Engineer: The target is a conserved NUDIX hydrolase from Trypanosomatidae: MRDRYIRVGLNVLQERKYLRLCEITYTAEKNGTPEGAREVGDISASKWELVQRTTRQVPLDRYQRTPAPLAVDSTEICAFLSRGNESFLILVAQYRPPLDAVVIEFPAGLIDPGEDAKVAALRELKEETGYSACVEDVFDVSDAVCLEPGLSDSCCQFVKIRVDGDSKINCKPQPQLDDGEDIDVILLPLKLGKNVESDVTPTKMLKRLVAQKEGMNNRTIVDARLYMFLEGLSFFKHTSLKIATL
The starting nanobody, numbered sequentially along its chain, is: QVQLVESGGGSVQAGGSLRLSCAASGNTDSLYAYGWFRQAPGKEREGVAALNTVGGKTYYADSVKGRFTVSLDNAKNTVYLQMNSLKPEDTALYYCAADYVVVVGRELEAGWYAYWGQGTQVTVSA

Folding the sequences together gives this model.
Amino acid sequence: MRDRYIRVGLNVLQERKYLRLCEITYTAEKNGTPEGAREVGDISASKWELVQRTTRQVPLDRYQRTPAPLAVDSTEICAFLSRGNESFLILVAQYRPPLDAVVIEFPAGLIDPGEDAKVAALRELKEETGYSACVEDVFDVSDAVCLEPGLSDSCCQFVKIRVDGDSKINCKPQPQLDDGEDIDVILLPLKLGKNVESDVTPTKMLKRLVAQKEGMNNRTIVDARLYMFLEGLSFFKHTSLKIATL
Amino acid sequence: QVQLVESGGGSVQAGGSLRLSCAASGNTDSLYAYGWFRQAPGKEREGVAALNTVGGKTYYADSVKGRFTVSLDNAKNTVYLQMNSLKPEDTALYYCAADYVVVVGRELEAGWYAYWGQGTQVTVSA
């Protein structure tokens, strides 16, 4: 059996306006006794570099009898737009300097102080896409999930929302973007019923859209969470694998 | 695959009218965005008129507003461009375009369309 691990301390190496470079010291614990570093500065301690959002409180103390709940930084929005008998996924596209690319993603944003993920998701959906929904239209909120745990402590919650595309409030959606934001809204058809051709699956539609942007200004790529979500929707139609039996 | 075929181009005098048609064939059940584009000699291709079937909205370039009307006959998978009060500046090769997805507010931008017709010529004499 593997030992329990404990975080001994966190050191802020540099802080900028939005990000901190940090180093965590941690050690294995066997039979209630730390095996490695028992104190900060022990050469036998394990270390892990990370980037932390400056919206996180500092210092982070993880060596406690009862661990604190995972902090949630942001919400990711799975917005299903209905119109008549058809369904669409509301997506966004924006330039992401770290990748030098336009990235197709779920709408997403930081959770404001005093706001829960459900409320933040409805607000961010309206701000980024112009589409409106109510709290009663939210049908799922995930537990805290990690985003890139090898690099960052950032966590999010996924919020699933039904958006009534036939409603008067949604006939002229107008985003409320901040200065410097440049976000395109994409309505991706979801054709999960009888599939008459494989080139109309949501994943293939996104791959085609990515390919047709090639050679223009910026390359276009798909966010990994969105990619795997769409792959999961088509999984049962392309293989004999029965995911439900897991 | 989707194929688009334009028709209805020709020559007309200024102040006249033309109606362009674009017949879509193949896997057309999945098309949600349609656009008309034009390219005059020595100029860049520009968006003229577009619509999407998700909200039923239509979009027009400022230069054609009030003169051109885009419409869709969903039963025939045919998109139309009614062009009235034609001017010599409207002389161009007109292209029909279509796509599986809607990019809201970008319907007049050619880069968001996967399928294109071969074009039909419109010539407006003074």
């Amino acid at each position: 059996m593997r030992d329990r691990y404990i975080r001994v301390g966190l050191n802020v190496l540099q802080e900028r306006k939005y990000l901190r470079l940090c180093e965590i010291t941690y050690t294995a614990e066997k039979n209630g006794t730390p095996e490695g570093a028992r104190e900060v500065g022990d050469i036998s301690a394990s270390k892990w570099e990370l980037v932390q959002r400056t919206t996180r409180q500092v210092p982070l103390d993880r060596y406690q009898r009862t661990p604190a709940p995972l902090a949630v930084d942001s919400t990711e929005i799975c917005a299903f737009l209905s119109r008549g008998n058809e369904s669409f996924l509301i997506l966004v596209a924006q330039y992401r300097p770290p990748l030098d690319a336009v990235v197709i993603e779920f709408p997403a944003g930081l959770i404001d102080p005093g706001e829960d993920a459900k409320v933040a998701a409805l607000r961010e959906l309206k701000e980024e896409t112009g589409y409106s929904a109510c709290v009663e239209d939210v049908f799922d909120v995930s537990d805290a999930v990690c985003l890139e745990p090898g690099l960052s402590d950032s966590c999010c919650q996924f919020v699933k929302i039904r958006v009534d595309g036939d409603s008067k409030i949604n006939c002229k959606p107008q985003p409320q973007l901040d200065d410097g934001e440049d976000i395109d809204v994409i309505l991706l058809p979801l054709k999960l019923g009888k599939n008459v051709e494989s080139d109309v699956t949501p994943t293939k539609m996104l791959k085609r859209l990515v390919a047709q942007k090639e050679g223009m200004n910026n390359r276009t790529i798909v966010d990994a969470r969105l990619y795997m979500f769409l792959e999961g929707l088509s999984f049962f139609k392309h293989t004999s694998l029965k995911i439900a039996t897991l | 695959q989707v194929q688009l075929v334009e028709s209805g181009g020709g020559s007309v005098q200024a102040g006249g009218s033309l109606r362009l048609s674009c017949a879509a064939s193949g896997n057309t059940d999945s098309l949600y965005a349609y656009g008309w584009f034009r390219q005059a000699p020595g100029k860049e291709r520009e968006g003229v008129a577009a619509l999407n079937t998700v909200g039923g909205k239509t979009y027009y370039a400022d230069s054609v507003k009030g003169r051109f009307t885009v419409s869709l006959d969903n039963a025939k998978n045919t998109v139309y461009l009614q062009m009235n009060s034609l001017k010599p500046e409207d002389t161009a090769l007109y292209y029909c375009a279509a796509d599986y997805v809607v990019v809201v507010g970008r319907e007049l931008e050619a880069g968001w369309y996967a399928y294109w017709g071969q074009g039909t010529q419109v010539t407006v004499s003074a």

Analyst: All structures and outcomes here are model predictions, and none has been measured experimentally.

Engineer: True or false: Y32M+D99W makes the nanobody a weaker binder.

Analyst: True, it is predicted to become much weaker. In CDR1, M32 still touches the target's F88 and P189 but lacks tyrosine's hydrogen bonds to E86 and K191. In CDR3, W99 trades a salt bridge with the target's R208 for packing against M205, R208 and L209. Losing that charge pair may hurt, but neither substitution can be blamed separately.

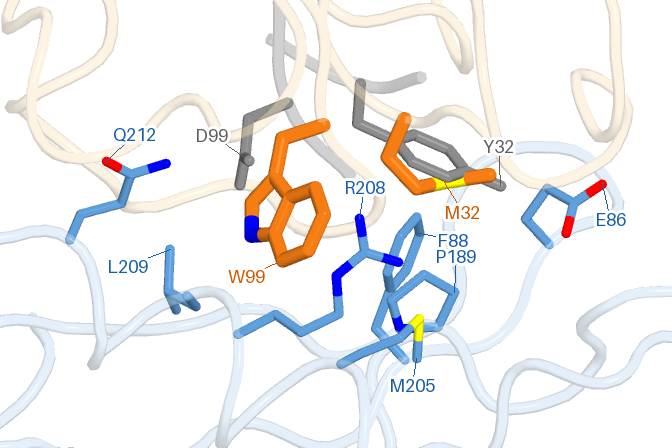
Y32M+D99W near the target's E86, F88 and R208, with old side chains gray, new ones orange and target residues blue. Only one of the repeated predictions is pictured each time, with dashes for its possible hydrogen bonds; the text counts only contacts that most of the models share.

Engineer: Rate V54Y as a modification to binding.

Analyst: Harmful, by prediction. V54 in CDR2 rests against the target's F88 and L187 and makes a backbone hydrogen bond to R83. Tyrosine lies against R83 and E86 instead, the nanobody shifts, and its D99 loses the salt bridge to R208. The ring is probably too bulky for the valine's place.

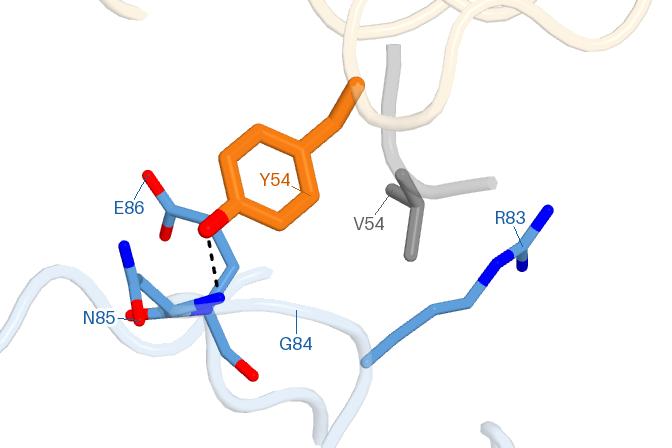
V54Y near the target's R83 and E86, with the old binder laid onto the new pose.

Engineer: How does Y32F look for binding?

Analyst: Unremarkable, with predicted binding about unchanged. Phenylalanine keeps the ring against the target's E86, F88 and P189 but makes no hydrogen bonds, suggesting that the tyrosine hydroxyl is dispensable.

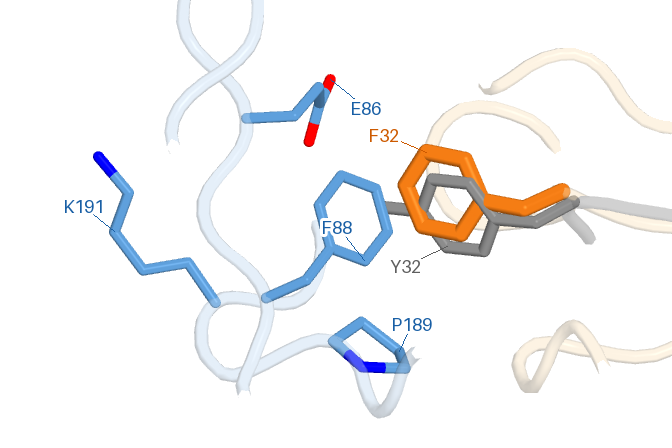
Y32F with the target's E86, F88, P189 and K191.

Engineer: Would one anticipate G55D binding less well than the best design so far?

Analyst: No, comparable binding is expected. This CDR2 position only grazes the target's R83 with either residue, and the added negative charge forms no salt bridge.

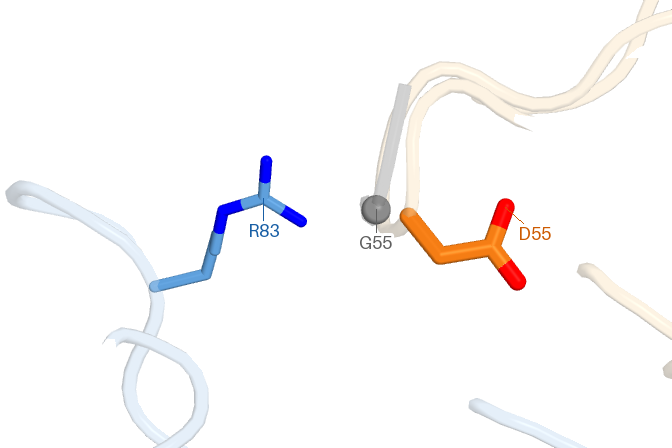
G55D beside the target's R83.

Engineer: Does Y32H reduce affinity?

Analyst: No, predicted affinity increases, making this the best design so far. Histidine stays against the target's F88 and P189 without tyrosine's hydrogen bonds to E86 and K191. A smaller polar ring may suit this partly charged patch, but the contacts don't explain the gain.

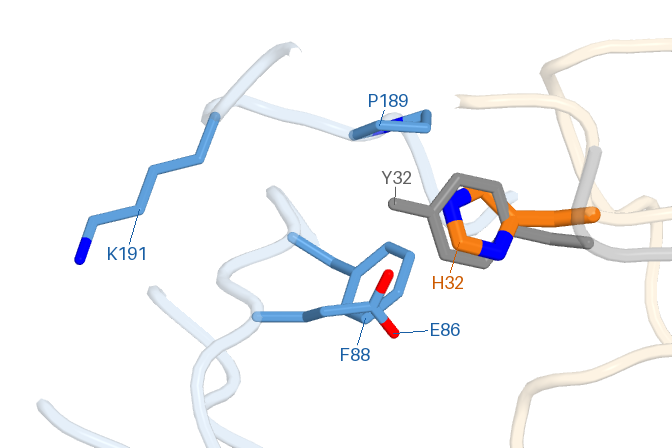
Y32H with the target's E86, F88, P189 and K191.

Engineer: With Y32H carried forward, true or false: V102Y+Y115I weakens binding.

Analyst: True, predicted binding is far weaker. In CDR3, V102 pairs backbone to backbone with the target's L187, while Y115 lies against R208 and hydrogen-bonds to it. The mutant cannot be placed reliably on the target, so its contacts are unknown. Tyrosine might crowd the backbone pairing, and isoleucine cannot supply Y115's hydrogen bond; either could matter.

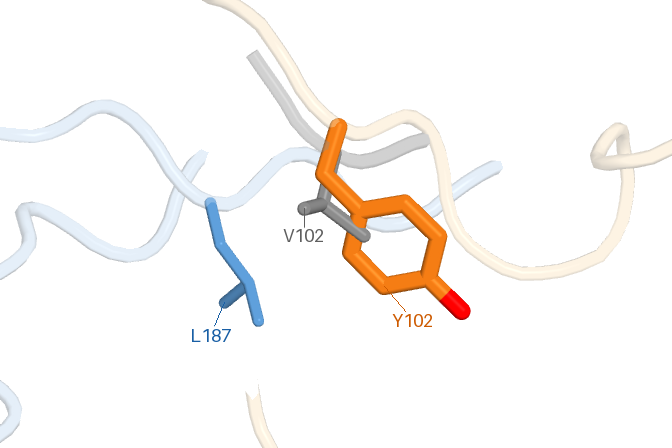
V102Y near the target's L187, with the mutant laid onto the earlier design's pose.

Engineer: How would you rate D29L+R106V?

Analyst: Very harmful, by prediction. L29 in CDR1 settles against the target's G193, which the aspartate only brushed. V106 in CDR3 still touches the target's D184 but loses arginine's salt bridges to D182 and D184. Leaving that acidic patch without a partner is the likelier cause, though the substitutions come together.

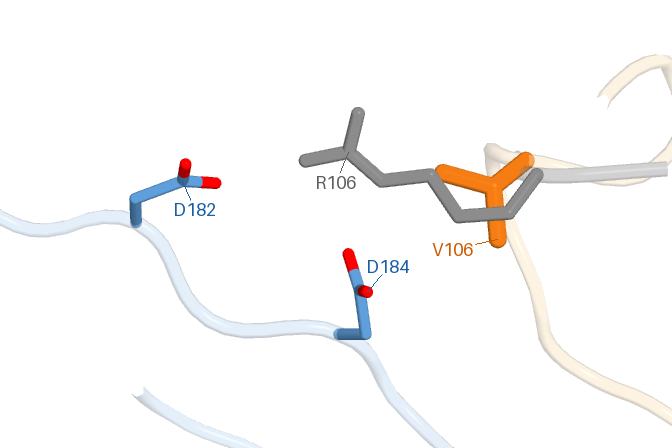
R106V with the target's D182 and D184.

Engineer: How does S30L+V104L look?

Analyst: Promising: modelled binding improves, and this becomes the best design so far. Where serine hardly reached the target, L30 in CDR1 nestles against K191, G193, V200 and M205. L104 in CDR3 keeps the backbone bond to the target's V185 and the packing on V185 and L187, and also reaches Y131. Longer nonpolar side chains plausibly cover these surfaces better, but the credit belongs to the pair.

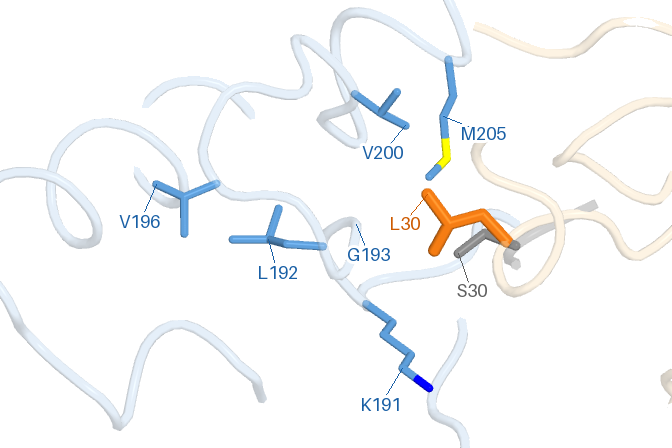
S30L among the target's K191, G193, V200 and M205.

Engineer: Would one expect L30V+A114Y to bind less well than that design?

Analyst: Yes, weaker binding is expected. The shorter V30 keeps the target's V200 and M205 but no longer reaches K191 or G193. Y114 in CDR3 touches the target's R208 as alanine did, while the nanobody's Y115 stops packing there and Y100 moves in. Lost reach or rearrangement around R208 could be responsible.

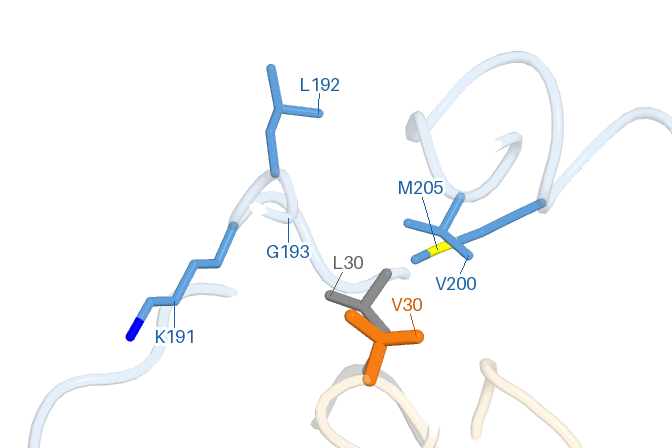
L30V among the target's K191, G193, V200 and M205.

Engineer: Does W112Y reduce affinity?

Analyst: No, predicted affinity holds steady. Tryptophan in CDR3 spans the target's I186, L209 and K213, whereas tyrosine retains only K213. The nanobody's R106 also loses its salt bridge to D182, keeping the one to D184. The contacts don't show why these losses cost so little.

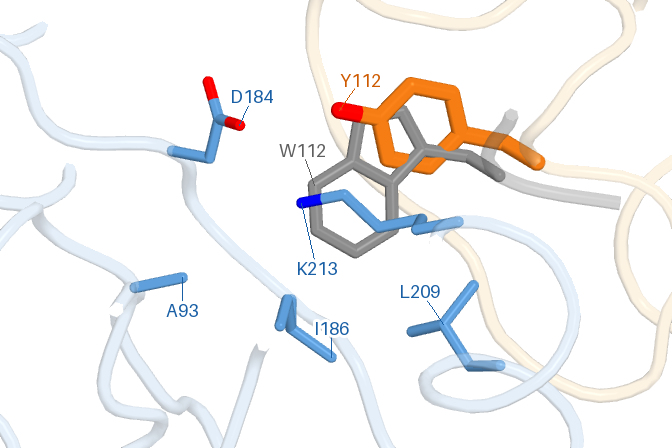
W112Y near the target's I186, L209 and K213.

Engineer: True or false: Y100F weakens binding.

Analyst: False; computed binding barely shifts. Either ring at this CDR3 position lies against the target's V200 and M205, nonpolar partners that apparently have no need of the hydroxyl.

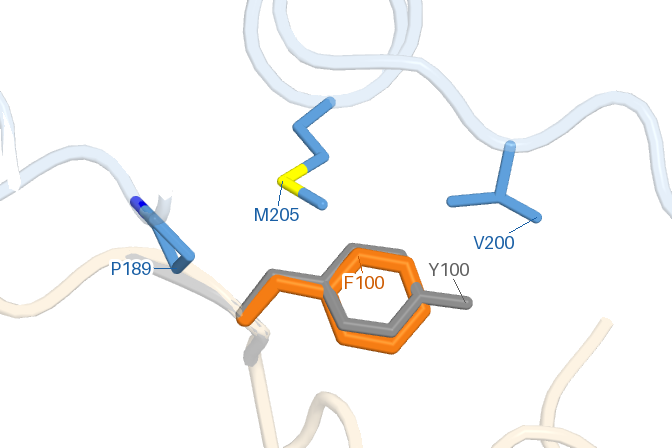
Y100F with the target's P189, V200 and M205.

Engineer: Rate Y100L+Y115N.

Analyst: Harmful, according to the prediction. L100 keeps the target's M205 but loses V200. N115 makes no lasting contact where tyrosine packed on the target's R208 and hydrogen-bonded to it, and the nanobody's A114 loses R208 too. The aromatic rings probably offer useful reach, though their separate contributions are unresolved.

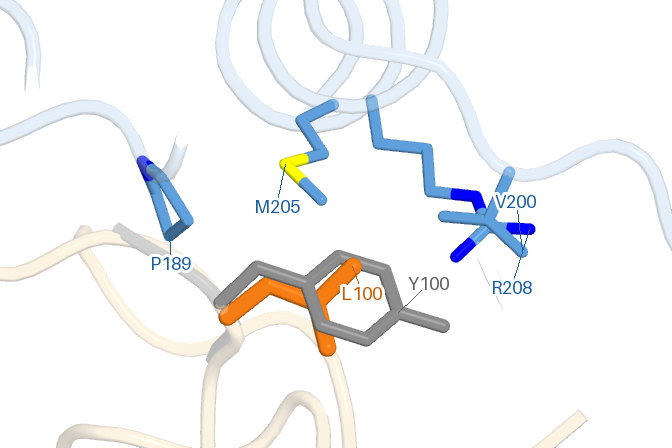
Y100L near the target's V200, M205 and R208.

Engineer: How does K57E look?

Analyst: Unremarkable, with little change in predicted binding. K57 in CDR2 sits near the target's K172, so reversing the charge removes a possible repulsion. Yet glutamate only skims C171 and K172, without a salt bridge. The position may be too peripheral to matter.

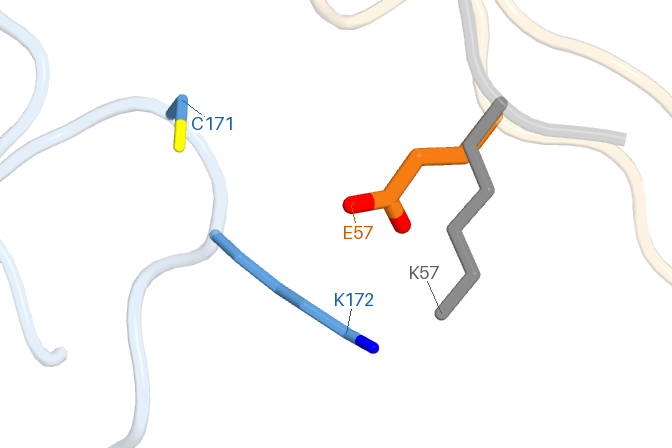
K57E near the target's C171 and K172.

Engineer: Would one anticipate G55I binding less well than the best design so far?

Analyst: No, better binding is predicted, and it becomes the best design so far. Glycine grazed the target's R83; isoleucine also brushes Y131 and C171. Elsewhere, the nanobody's V103 gains contact with the target's D184, while L30 loses V200, V101 loses I186 and L104 loses Y131. Since aspartate here was neutral, nonpolar bulk may help, but such light contacts don't settle why.

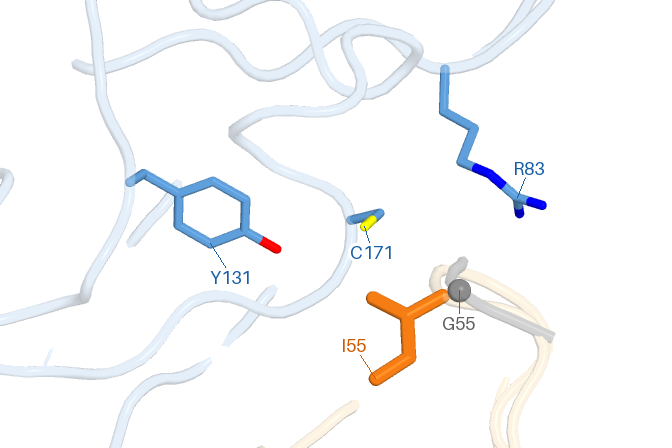
G55I with the target's R83, Y131 and C171.

Engineer: With G55I in place, does Y100F reduce affinity?

Analyst: No, predicted affinity is again steady. Phenylalanine keeps tyrosine's contacts with the target's V200 and M205. The nanobody's L30 regains V200 and its W112 loses I186, with no evident net effect.

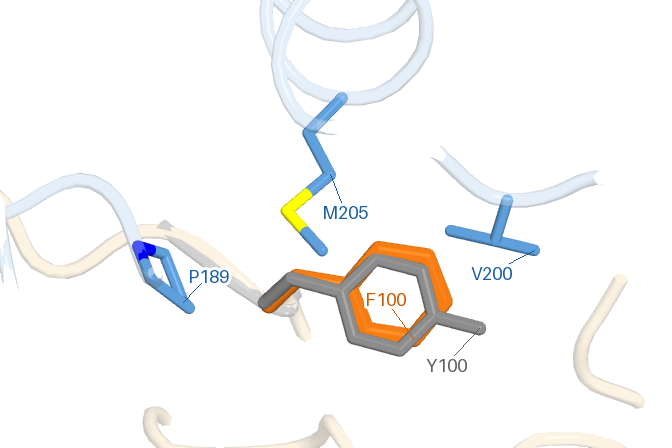
Y100F in the G55I design, with the target's P189, V200 and M205.

Engineer: Which design is best overall?

Analyst: The one carrying S30L+Y32H+G55I+V104L, predicted to bind far better than the start, with a confidently modelled interface: QVQLVESGGGSVQAGGSLRLSCAASGNTDLLHAYGWFRQAPGKEREGVAALNTVIGKTYYADSVKGRFTVSLDNAKNTVYLQMNSLKPEDTALYYCAADYVVVLGRELEAGWYAYWGQGTQVTVSA

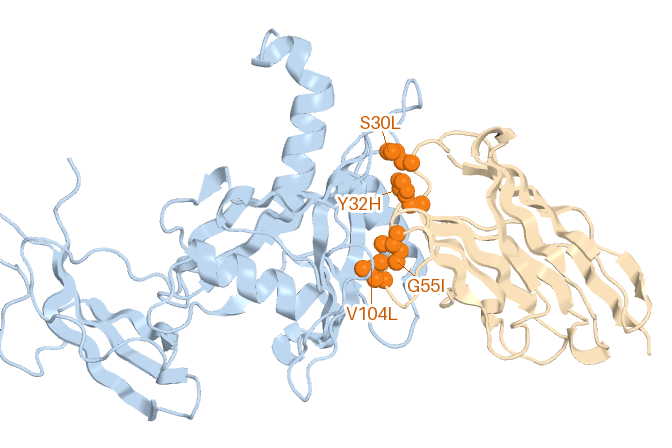
The final complex, with the target pale blue, the binder pale orange and side chains that differ from the start as orange spheres.

Engineer: What does this target want from a binder?

Analyst: The predictions favor a nonpolar CDR3 stretch, V101 to L104, running along the target's strand, with V102 and L104 bonding to the backbone of L187 and V185. They favor a positive R106 facing the target's D182 and D184, and Y115 against its R208. An aromatic ring at binder position 100 suits the target's V200 and M205, and either tryptophan or tyrosine serves at 112.

In CDR1, they favor leucine at 30, reaching the target's K191 and M205, and histidine at 32 against F88 and P189; in the final model it also hydrogen-bonds to E86. In CDR2, they favor a compact valine at 54 and isoleucine at 55, while negative charge at 55 or 57 brings no gain.

The clearest thing to avoid is a bulky ring at binder position 54. The predictions also disfavor tyrosine at 102 or 114, shortening L30, and replacing D99, R106 or Y115, but those warnings all come from paired substitutions and are less certain.